Engineer: The most distinctive residue of this site is an acid on the target, a glutamate directly beside a lysine, so two opposite charges sit next to each other. The target is UV-damage endonuclease from Haladaptatus pallidirubidus, possibly one domain of it, and the binder is a 77-residue minibinder.
Target sequence: MIDLENHGTILDAMGLPRTPYNAINIHIGAHYGDKEATSERFCEHFRRLSPAVRKRLTVENDDTESLWSIPELVDAIYDRLEIPITYDALHHQFTSRGLTFREALTRATETWETTPIIHYSESRRLHEADPSIRPQNHSDYVIGPIHTYGTGADVMIEAKQKELAVLRYQNTTQSA
Starting binder sequence: GRARERLRRVARRALRALERRPPLPPVRIAASRGDRREGLVRLLRRYEGKEADPADRLPEALGKIARNMNYIIRIED

Predicted complex (target, then binder):
């Protein structure tokens, strides 16, 4: 478990500039039935964070229907604080609010003034064809295709096999 | 002491985790994430050596970052 201020201090010590590209990415999480009050408390807490954290903070859509979608985060967080919104492709399937993948990705990446980062993973349930696995669990590898829709976004690969998954994806797509 | 030895164990564990995950070749990878790995290694080695400050509360956070590091790639269209 990482304290946000410790995370910011570590990134400074690594010599990484204070930009959203060197992100400290979080989820808002539970809102207890009142998203407006939750976003107001979040805004109050944000103002007390150090510059090392504030200048790197990004907020990601959730994988649970009742929690935070891309359009809700844009309205509640980005519009108030200009904190970039991180699109997670797998999570969007569970919090779509009627938006296509293109629409959600575009809305999120438009909140970034630097090269945007999106997150990409695939469902372990689908990869293993095993209905007992939560569909939100990450697969070991990713197949794609991975779409950035001309936004210029860079992609964080969230596959369990980490570097091996990236190498496999590159070999498969480049050899075609 | 006991606190210093705990700090050394956290740093060693994190370095082993990074060593098992070698850096990717630089082809089509966003360059800024390679700097993160090198920065982590430099910082972790300070905790193993005389540069470590036992009062520093960063080692657990650093170990978690090292173990959970994901890669960022650039997709060419």
């Amino acid at each position: 478990m990482i304290d946000l201020e410790n995370h910011g201090t570590i990134l400074d010590a690594m010599g990484l500039p204070r930009t959203p590209y060197n992100a400290i990415n979080i989820h808002i999480g539970a809102h207890y039935g009142d998203k407006e009050a939750t976003s107001e408390r979040f805004c109050e807490h944000f103002r007390r964070l150090s510059p090392a954290v504030r200048k790197r903070l990004t907020v990601e859509n959730d994988d649970t229907e009742s929690l935070w979608s891309i359009p809700e985060l844009v309205d509640a967080i980005y519009d108030r604080l200009e904190i970039p919104i991180t699109y997670d492709a797998l999570h969007h399937q569970f919090t779509s609010r009627g938006l296509t993948f293109r629409e959600a990705l575009t809305r999120a990446t438009e909140t970034w003034e630097t090269t945007p980062i999106i997150h990409y993973s695939e469902s372990r349930r689908l990869h293993e064809a095993d209905p007992s696995i939560r569909p939100q669990n990450h697969s070991d590898y990713v197949i794609g295709p991975i779409h950035t829709y001309g936004t210029g976004a860079d992609v964080m690969i969230e596959a369990k096999q980490k570097e091996l998954a990236v190498l496999r994806y590159q070999n498969t797509t480049q050899s075609a | 002491g006991r606190a210093r030895e705990r700090l050394r164990r956290v740093a060693r564990r994190a370095l082993r985790a990074l060593e098992r995950r070698p850096p990717l070749p630089p082809v089509r990878i966003a360059a800024s994430r390679g700097d993160r790995r090198e920065g982590l290694v430099r910082l972790l080695r300070r905790y193993e050596g005389k540069e470590a400050d036992p009062a520093d509360r960063l080692p657990e956070a650093l170990g978690k970052i090292a173990r959970n590091m994901n890669y960022i790639i650039r997709i060419e269209d």
Which residue is that glutamate, and what surrounds it?

Analyst: It is target E163, next to target K162. E163 begins a helix running through V166, L167 and Q170. Beside it lies a strand, D154 to I157, and further along is an oilier patch formed by I10, A13 and M14. In the starting model, binder R21 forms a salt bridge with E163, the binder's 70-75 loop runs along the strand, and its helices 2 and 3 cover the oily patch. Both the structures and the verdicts on binding here are computed; nothing has been measured.

Engineer: Start with K64->Q in binder helix 3. K64 has no steady contact with the target. Does losing its charge matter?

Analyst: The mutation is predicted to be neutral, so the working design stays as it was. Q64 finds no steady contact either, although binder L24 loses its packing on target E163. The likely reason is that a side chain with no firm partner has little to lose.

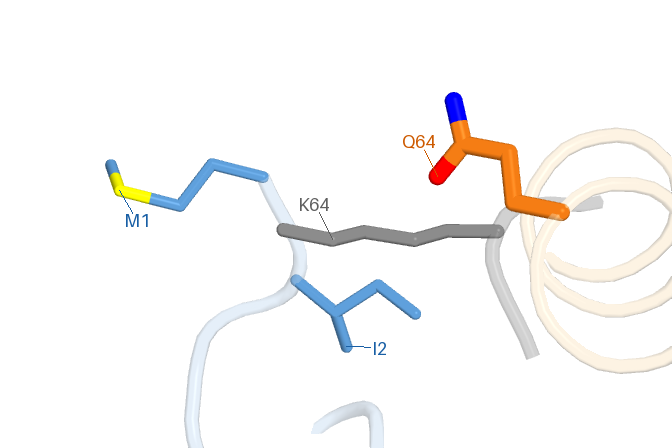
Close-up of K64->Q near target residues M1 and I2, with the old side chain in gray, the new one in orange and the target's residues in blue. Throughout, dashed lines are the polar contacts of just the one model drawn; the text counts only contacts that most of the models share.

Engineer: Next is M69->F, in the loop leading to the strand-facing segment. M69 only grazes target K162. What does an aromatic ring do there?

Analyst: This variant ranks better, and F69 is carried forward. The new contact is a hydrogen bond from the backbone of F69 to target K162. Since the ring itself makes no steady contact, the model doesn't show why F should suit this position better than M.

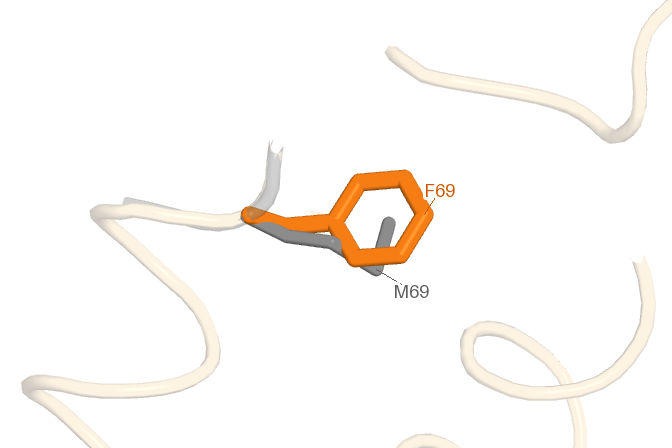
Close-up of M69->F, with no target residue close enough to be drawn.

Engineer: With F69 in place, consider R33->P in binder helix 2. R33 lightly touches target Y21 and I117. Can the helix take a proline there?

Analyst: The calculation calls it neutral, and R33 stays in the working design. P33 has no steady contact. Elsewhere, binder R42 loses a side-chain hydrogen bond to the backbone of target M14, and L43 loses its packing on M14. Those losses might be expected to hurt, so the contacts don't fully explain the even result.

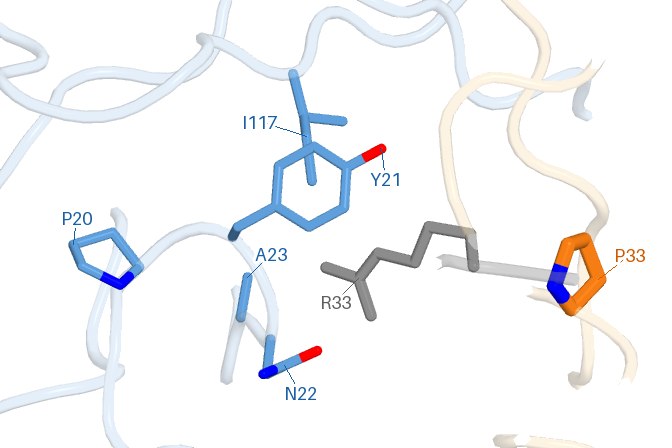
Close-up of R33->P with target residues P20, Y21, N22, A23 and I117.

Engineer: R20->K is a gentler swap, in binder helix 1. R20 just reaches target E163. Is lysine an equal substitute?

Analyst: Predicted affinity is essentially unchanged, so R20 remains. K20 has no steady contact with the target. The positive charge is kept and the original touch was faint, which probably explains the small effect.

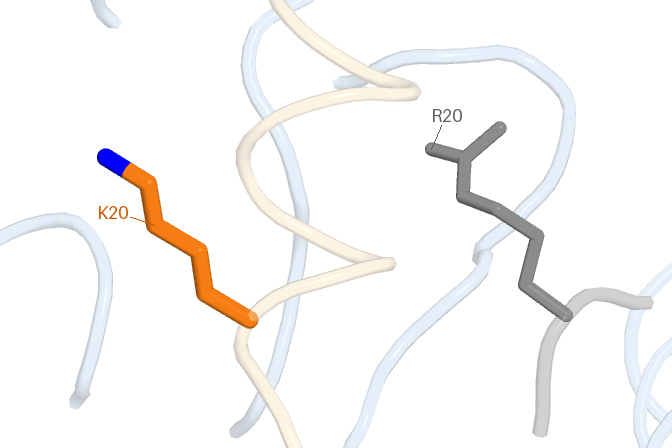
Close-up of R20->K, with the old binder laid onto the new pose and no target residue close enough to be drawn.

Engineer: What about I29->V, in the loop before helix 2? I29 has no steady contact with the target.

Analyst: It is neutral again, and the working design keeps I29. V29 doesn't touch the target steadily either. Both side chains are oily and similar in size, so a small response is unsurprising.

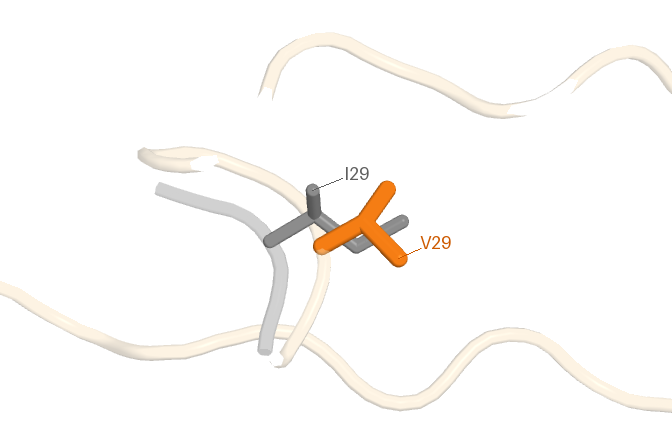
Close-up of I29->V, with no target residue close enough to be drawn.

Engineer: Two positions earlier in that loop is V27->A. The backbone of V27 hydrogen-bonds to target Q170. What follows from trimming the side chain?

Analyst: The mutation is predicted to be beneficial, and A27 joins the working design. A27 itself loses the bond to Q170, but neighboring binder R28 now hydrogen-bonds to Q170 through both backbone and side chain, and also to target N171. Binder R42 loses its bond to the M14 backbone, and Y71 loses packing on K162 and V166. The smaller A27 may let R28 settle closer, though that is an inference.

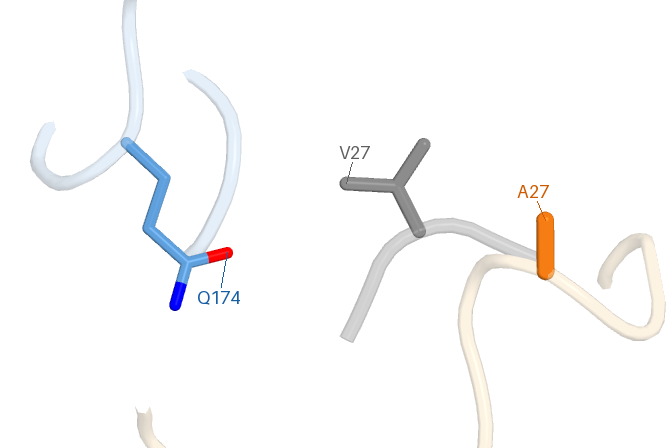
Close-up of V27->A with target residue Q174.

Engineer: Now three loop mutations together: R21->S + P22->G + R28->H. R21 packs on target K162 and E163 and holds the salt bridge with E163. P22 grazes E163, and R28 has the Q170 and N171 bonds just described, plus packing on L167. How does the set fare?

Analyst: It ranks level with the working design, which therefore keeps all three original residues. S21 only brushes K162 and E163, and the salt bridge is gone. G22 still grazes E163, while H28 keeps its packing and a hydrogen bond to Q170 but loses N171. Serine is too short and uncharged to replace arginine's salt bridge, yet the set as a whole costs nothing in the prediction. Which mutation offsets which can't be told.

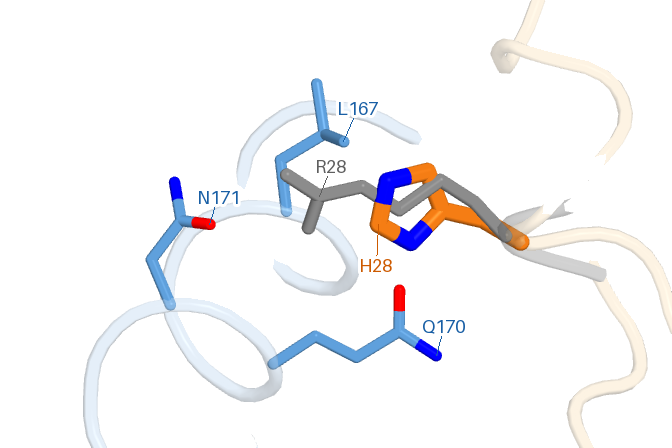
Close-up of R28->H with target residues L167, Q170 and N171.

Engineer: Another trio is R21->K + R28->F + L58->Q. R21 and R28 have the contacts we just covered, and L58, in helix 3, packs on target N6, T9 and I10. What happens?

Analyst: The variant is strongly disfavored by the calculation, so none of the three is kept. The model no longer settles on a dependable placement for the binder, leaving no new contacts to interpret. One plausible contributor is Q58, which puts a polar side chain where an oily one met I10, but nothing here separates the three.

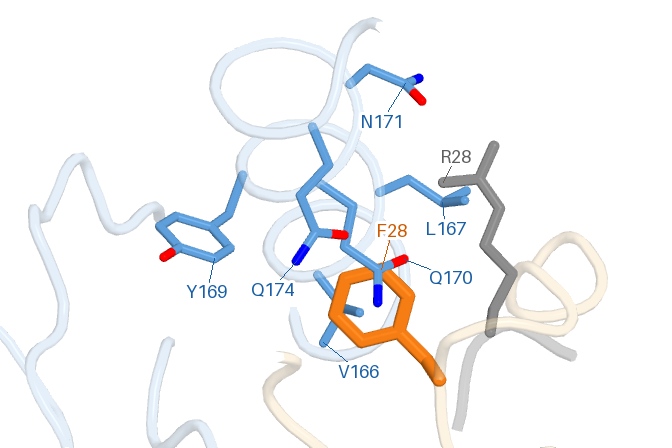
Close-up of R28->F, with the variant laid onto the earlier design's pose and target residues V166, L167, Y169, Q170, N171 and Q174.

Engineer: On the strand side, take N70->W alone. N70 packs on target M156 and hydrogen-bonds to K162. Could a large aromatic cover more surface?

Analyst: Predicted affinity decreases sharply, and N70 stays. Again the binder has no trustworthy position in the model. Tryptophan is far bulkier than asparagine and lacks its amide group, so it may be unable to fill the same role beside M156 and K162.

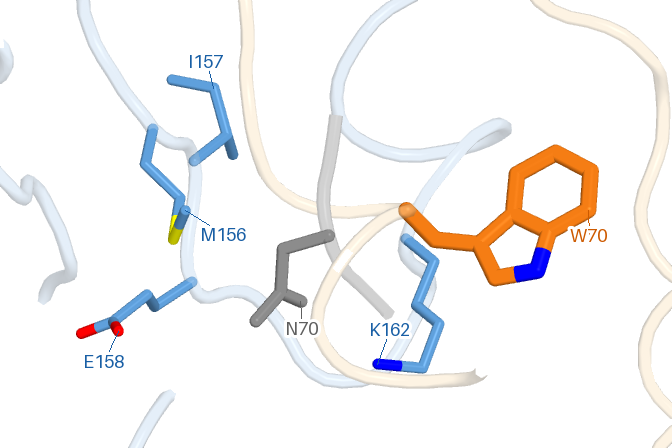
Close-up of N70->W, with the variant laid onto the earlier design's pose and target residues M156, I157, E158 and K162.

Engineer: Then L24->V + R36->I + Y71->P. L24 packs on target E163, V166 and L167. R36 packs on L16 and hydrogen-bonds to N22, and Y71 packs on E163. Does this combination help?

Analyst: It does: the variant ranks higher, and all three mutations enter the working design. V24 keeps E163 and L167 but gives up V166. I36 still packs on L16 without the bond to N22. P71 pairs backbone to backbone with target I157 and packs on K162 and V166. Binder R42 also regains its bond to the M14 backbone. The firmer hold of P71 may contribute, but the gain belongs to the set.

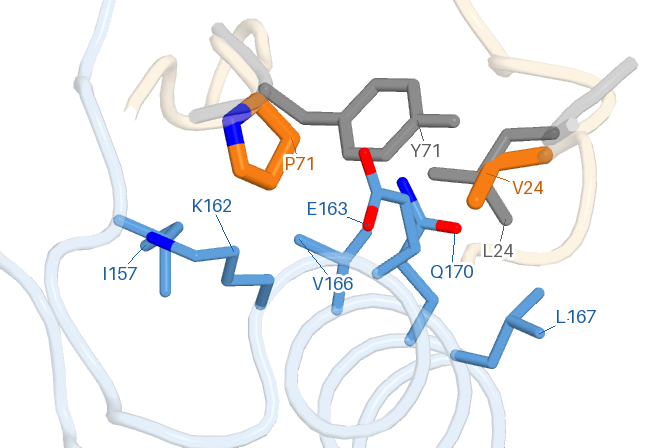
Close-up of Y71->P and L24->V with target residues I157, K162, E163, V166, L167 and Q170.

Engineer: Building on that, try P25->E + L43->Y + A61->F. P25 barely meets target L167, L43 packs on A13 and M14, and A61 lightly touches I10. Is there room for the larger groups?

Analyst: The set is predicted to be strongly deleterious, and the working design is unchanged. F61 does pack on target D3, N6, H7 and I10, but the whole binder shifts. E25 and Y43 have no steady contact, and R21 loses its salt bridge with E163. The bulk of F61 could be pushing the helix away, though the other two mutations may share the blame.

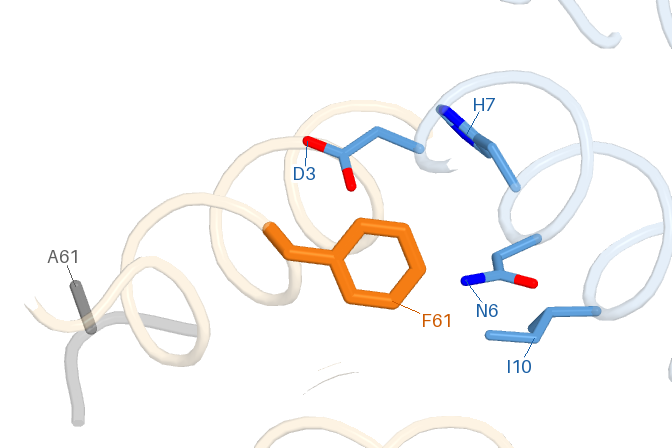
Close-up of A61->F, with the old binder laid onto the new pose and target residues D3, N6, H7 and I10.

Engineer: What of L40->V + R42->Q + F69->P? L40 packs on target M14, R42 hydrogen-bonds to the M14 backbone, and F69 grazes K162 and E163.

Analyst: This one ranks far worse, so L40, R42 and F69 all stay. The binder moves: V40 packs on I10 instead of M14, Q42 has no steady contact, and P69 only brushes K162. R21 and P22 also lose their packing on E163. Q42 is shorter than arginine and uncharged, which may weaken the hold near M14, but the three can't be separated.

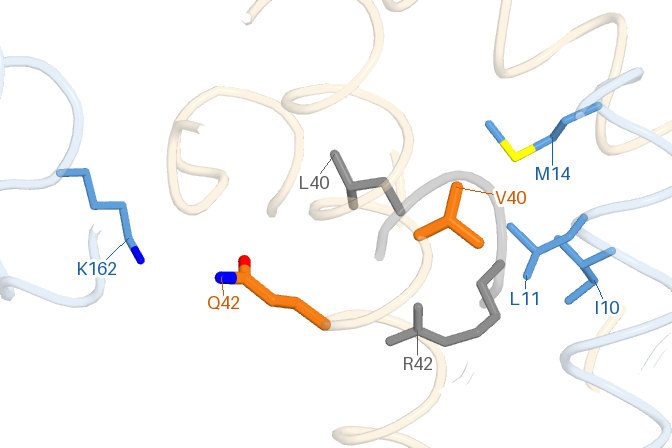
Close-up of R42->Q and L40->V, with the old binder laid onto the new pose and target residues I10, L11, M14 and K162.

Engineer: And R21->I + R42->F + A61->S? R21 has its salt bridge with E163 but also lies near the like charge of K162. R42 bonds to the M14 backbone, and A61 touches I10 lightly.

Analyst: The calculation disfavors it heavily, and the working design stands. No reliable placement emerges. Two arginines give way to oily side chains, so lost charge is a reasonable suspect, without proof of which position matters.

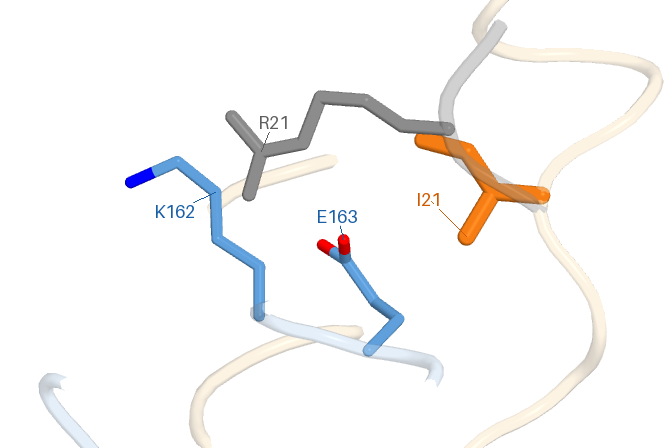
Close-up of R21->I, with the variant laid onto the earlier design's pose and target residues K162 and E163.

Engineer: Return to the strand with P71->L alone. P71 pairs with the I157 backbone and packs on K162 and V166. Would a flexible oily residue serve as well?

Analyst: No, the mutation is predicted to be severely deleterious, and P71 is retained. The modelled interface loses its definition. Proline's rigidity might help, but Y71 was workable earlier without it, so the contacts leave the failure of leucine largely unexplained.

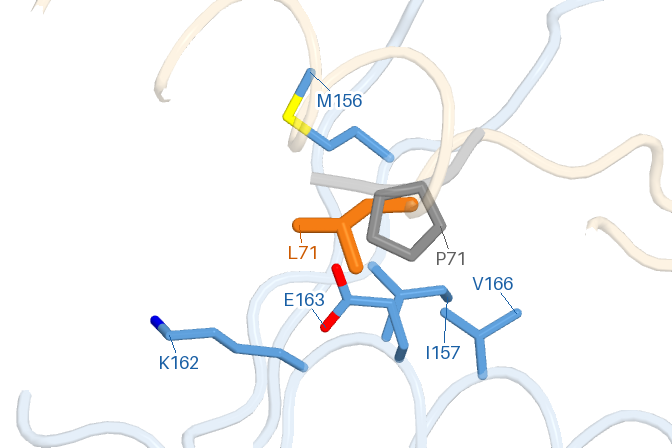
Close-up of P71->L with target residues M156, I157, K162, E163 and V166.

Engineer: In helix 3, consider R57->S. R57 has no steady contact with the target. Can a much smaller side chain do anything there?

Analyst: Yes, predicted affinity increases, and S57 is carried forward. S57 hydrogen-bonds to target N6. Nearby packing also rearranges: V24 trades L167 for V166, and I36 trades L16 for M14. A small polar side chain seems to suit polar N6.

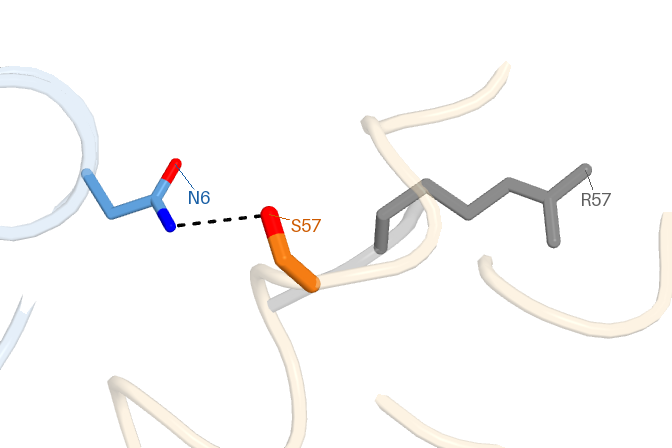
Close-up of R57->S with target residue N6.

Engineer: Last in this region, R42->K on its own. R42 packs on target M14 and hydrogen-bonds to its backbone. Is a positive charge enough?

Analyst: Apparently not. The variant ranks far lower, and R42 stays. K42 has no steady contact, although the backbone of N68 gains a hydrogen bond to target K162. Lysine keeps the charge but not arginine's broader, flat end group, which may matter beside M14.

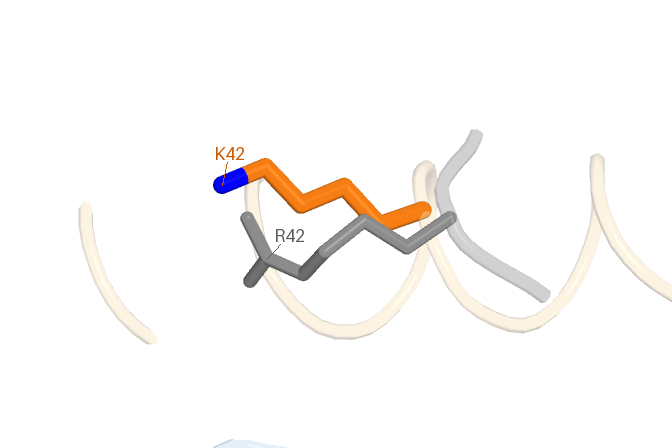
Close-up of R42->K, with the old binder laid onto the new pose and no target residue close enough to be drawn.

Engineer: Which design is the overall best, then?

Analyst: The one that gained S57. It carries L24->V, V27->A, R36->I, R57->S, M69->F and Y71->P, and it ranks far better than the starting design in the predictions.
Final binder sequence: GRARERLRRVARRALRALERRPPVPPARIAASRGDIREGLVRLLRRYEGKEADPADSLPEALGKIARNFNPIIRIED

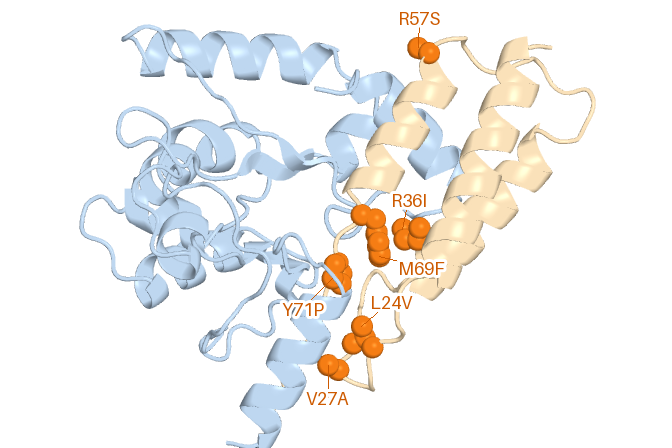
The whole final complex, with the target in pale blue, the binder in pale orange and the side chains that differ from the start shown as orange spheres.

Engineer: What does this target want from a binder?

Analyst: Along the target strand, the predictions favor a close-fitting loop. N70 should stay small and polar beside M156 and K162, since W is strongly disfavored. P71 suits the stretch by I157, Y was workable, and L is not. Binder I73 and R74 pair with V155 and D154, but neither was varied.

Over I10, A13 and M14, the model relies on oily side chains at L40, L43, L58, L62 and I65. Replacing L40, L43 or L58 appears only in failed combinations, so caution is wise but the individual costs are unknown. R42 is the clearest single requirement there: even K is heavily disfavored. Its bond to M14 can't be the whole story, because it was absent when V27->A ranked better. Near N6, a small polar S57 is favored, while a bulky residue at A61 is a risk seen only within a set.

At E163, an arginine at R21 offers a matching charge, yet losing it alongside two other mutations was neutral once, so it looks helpful rather than proven essential. Small A27 is favored near Q170. F69 is favored too, for reasons the contacts don't reveal.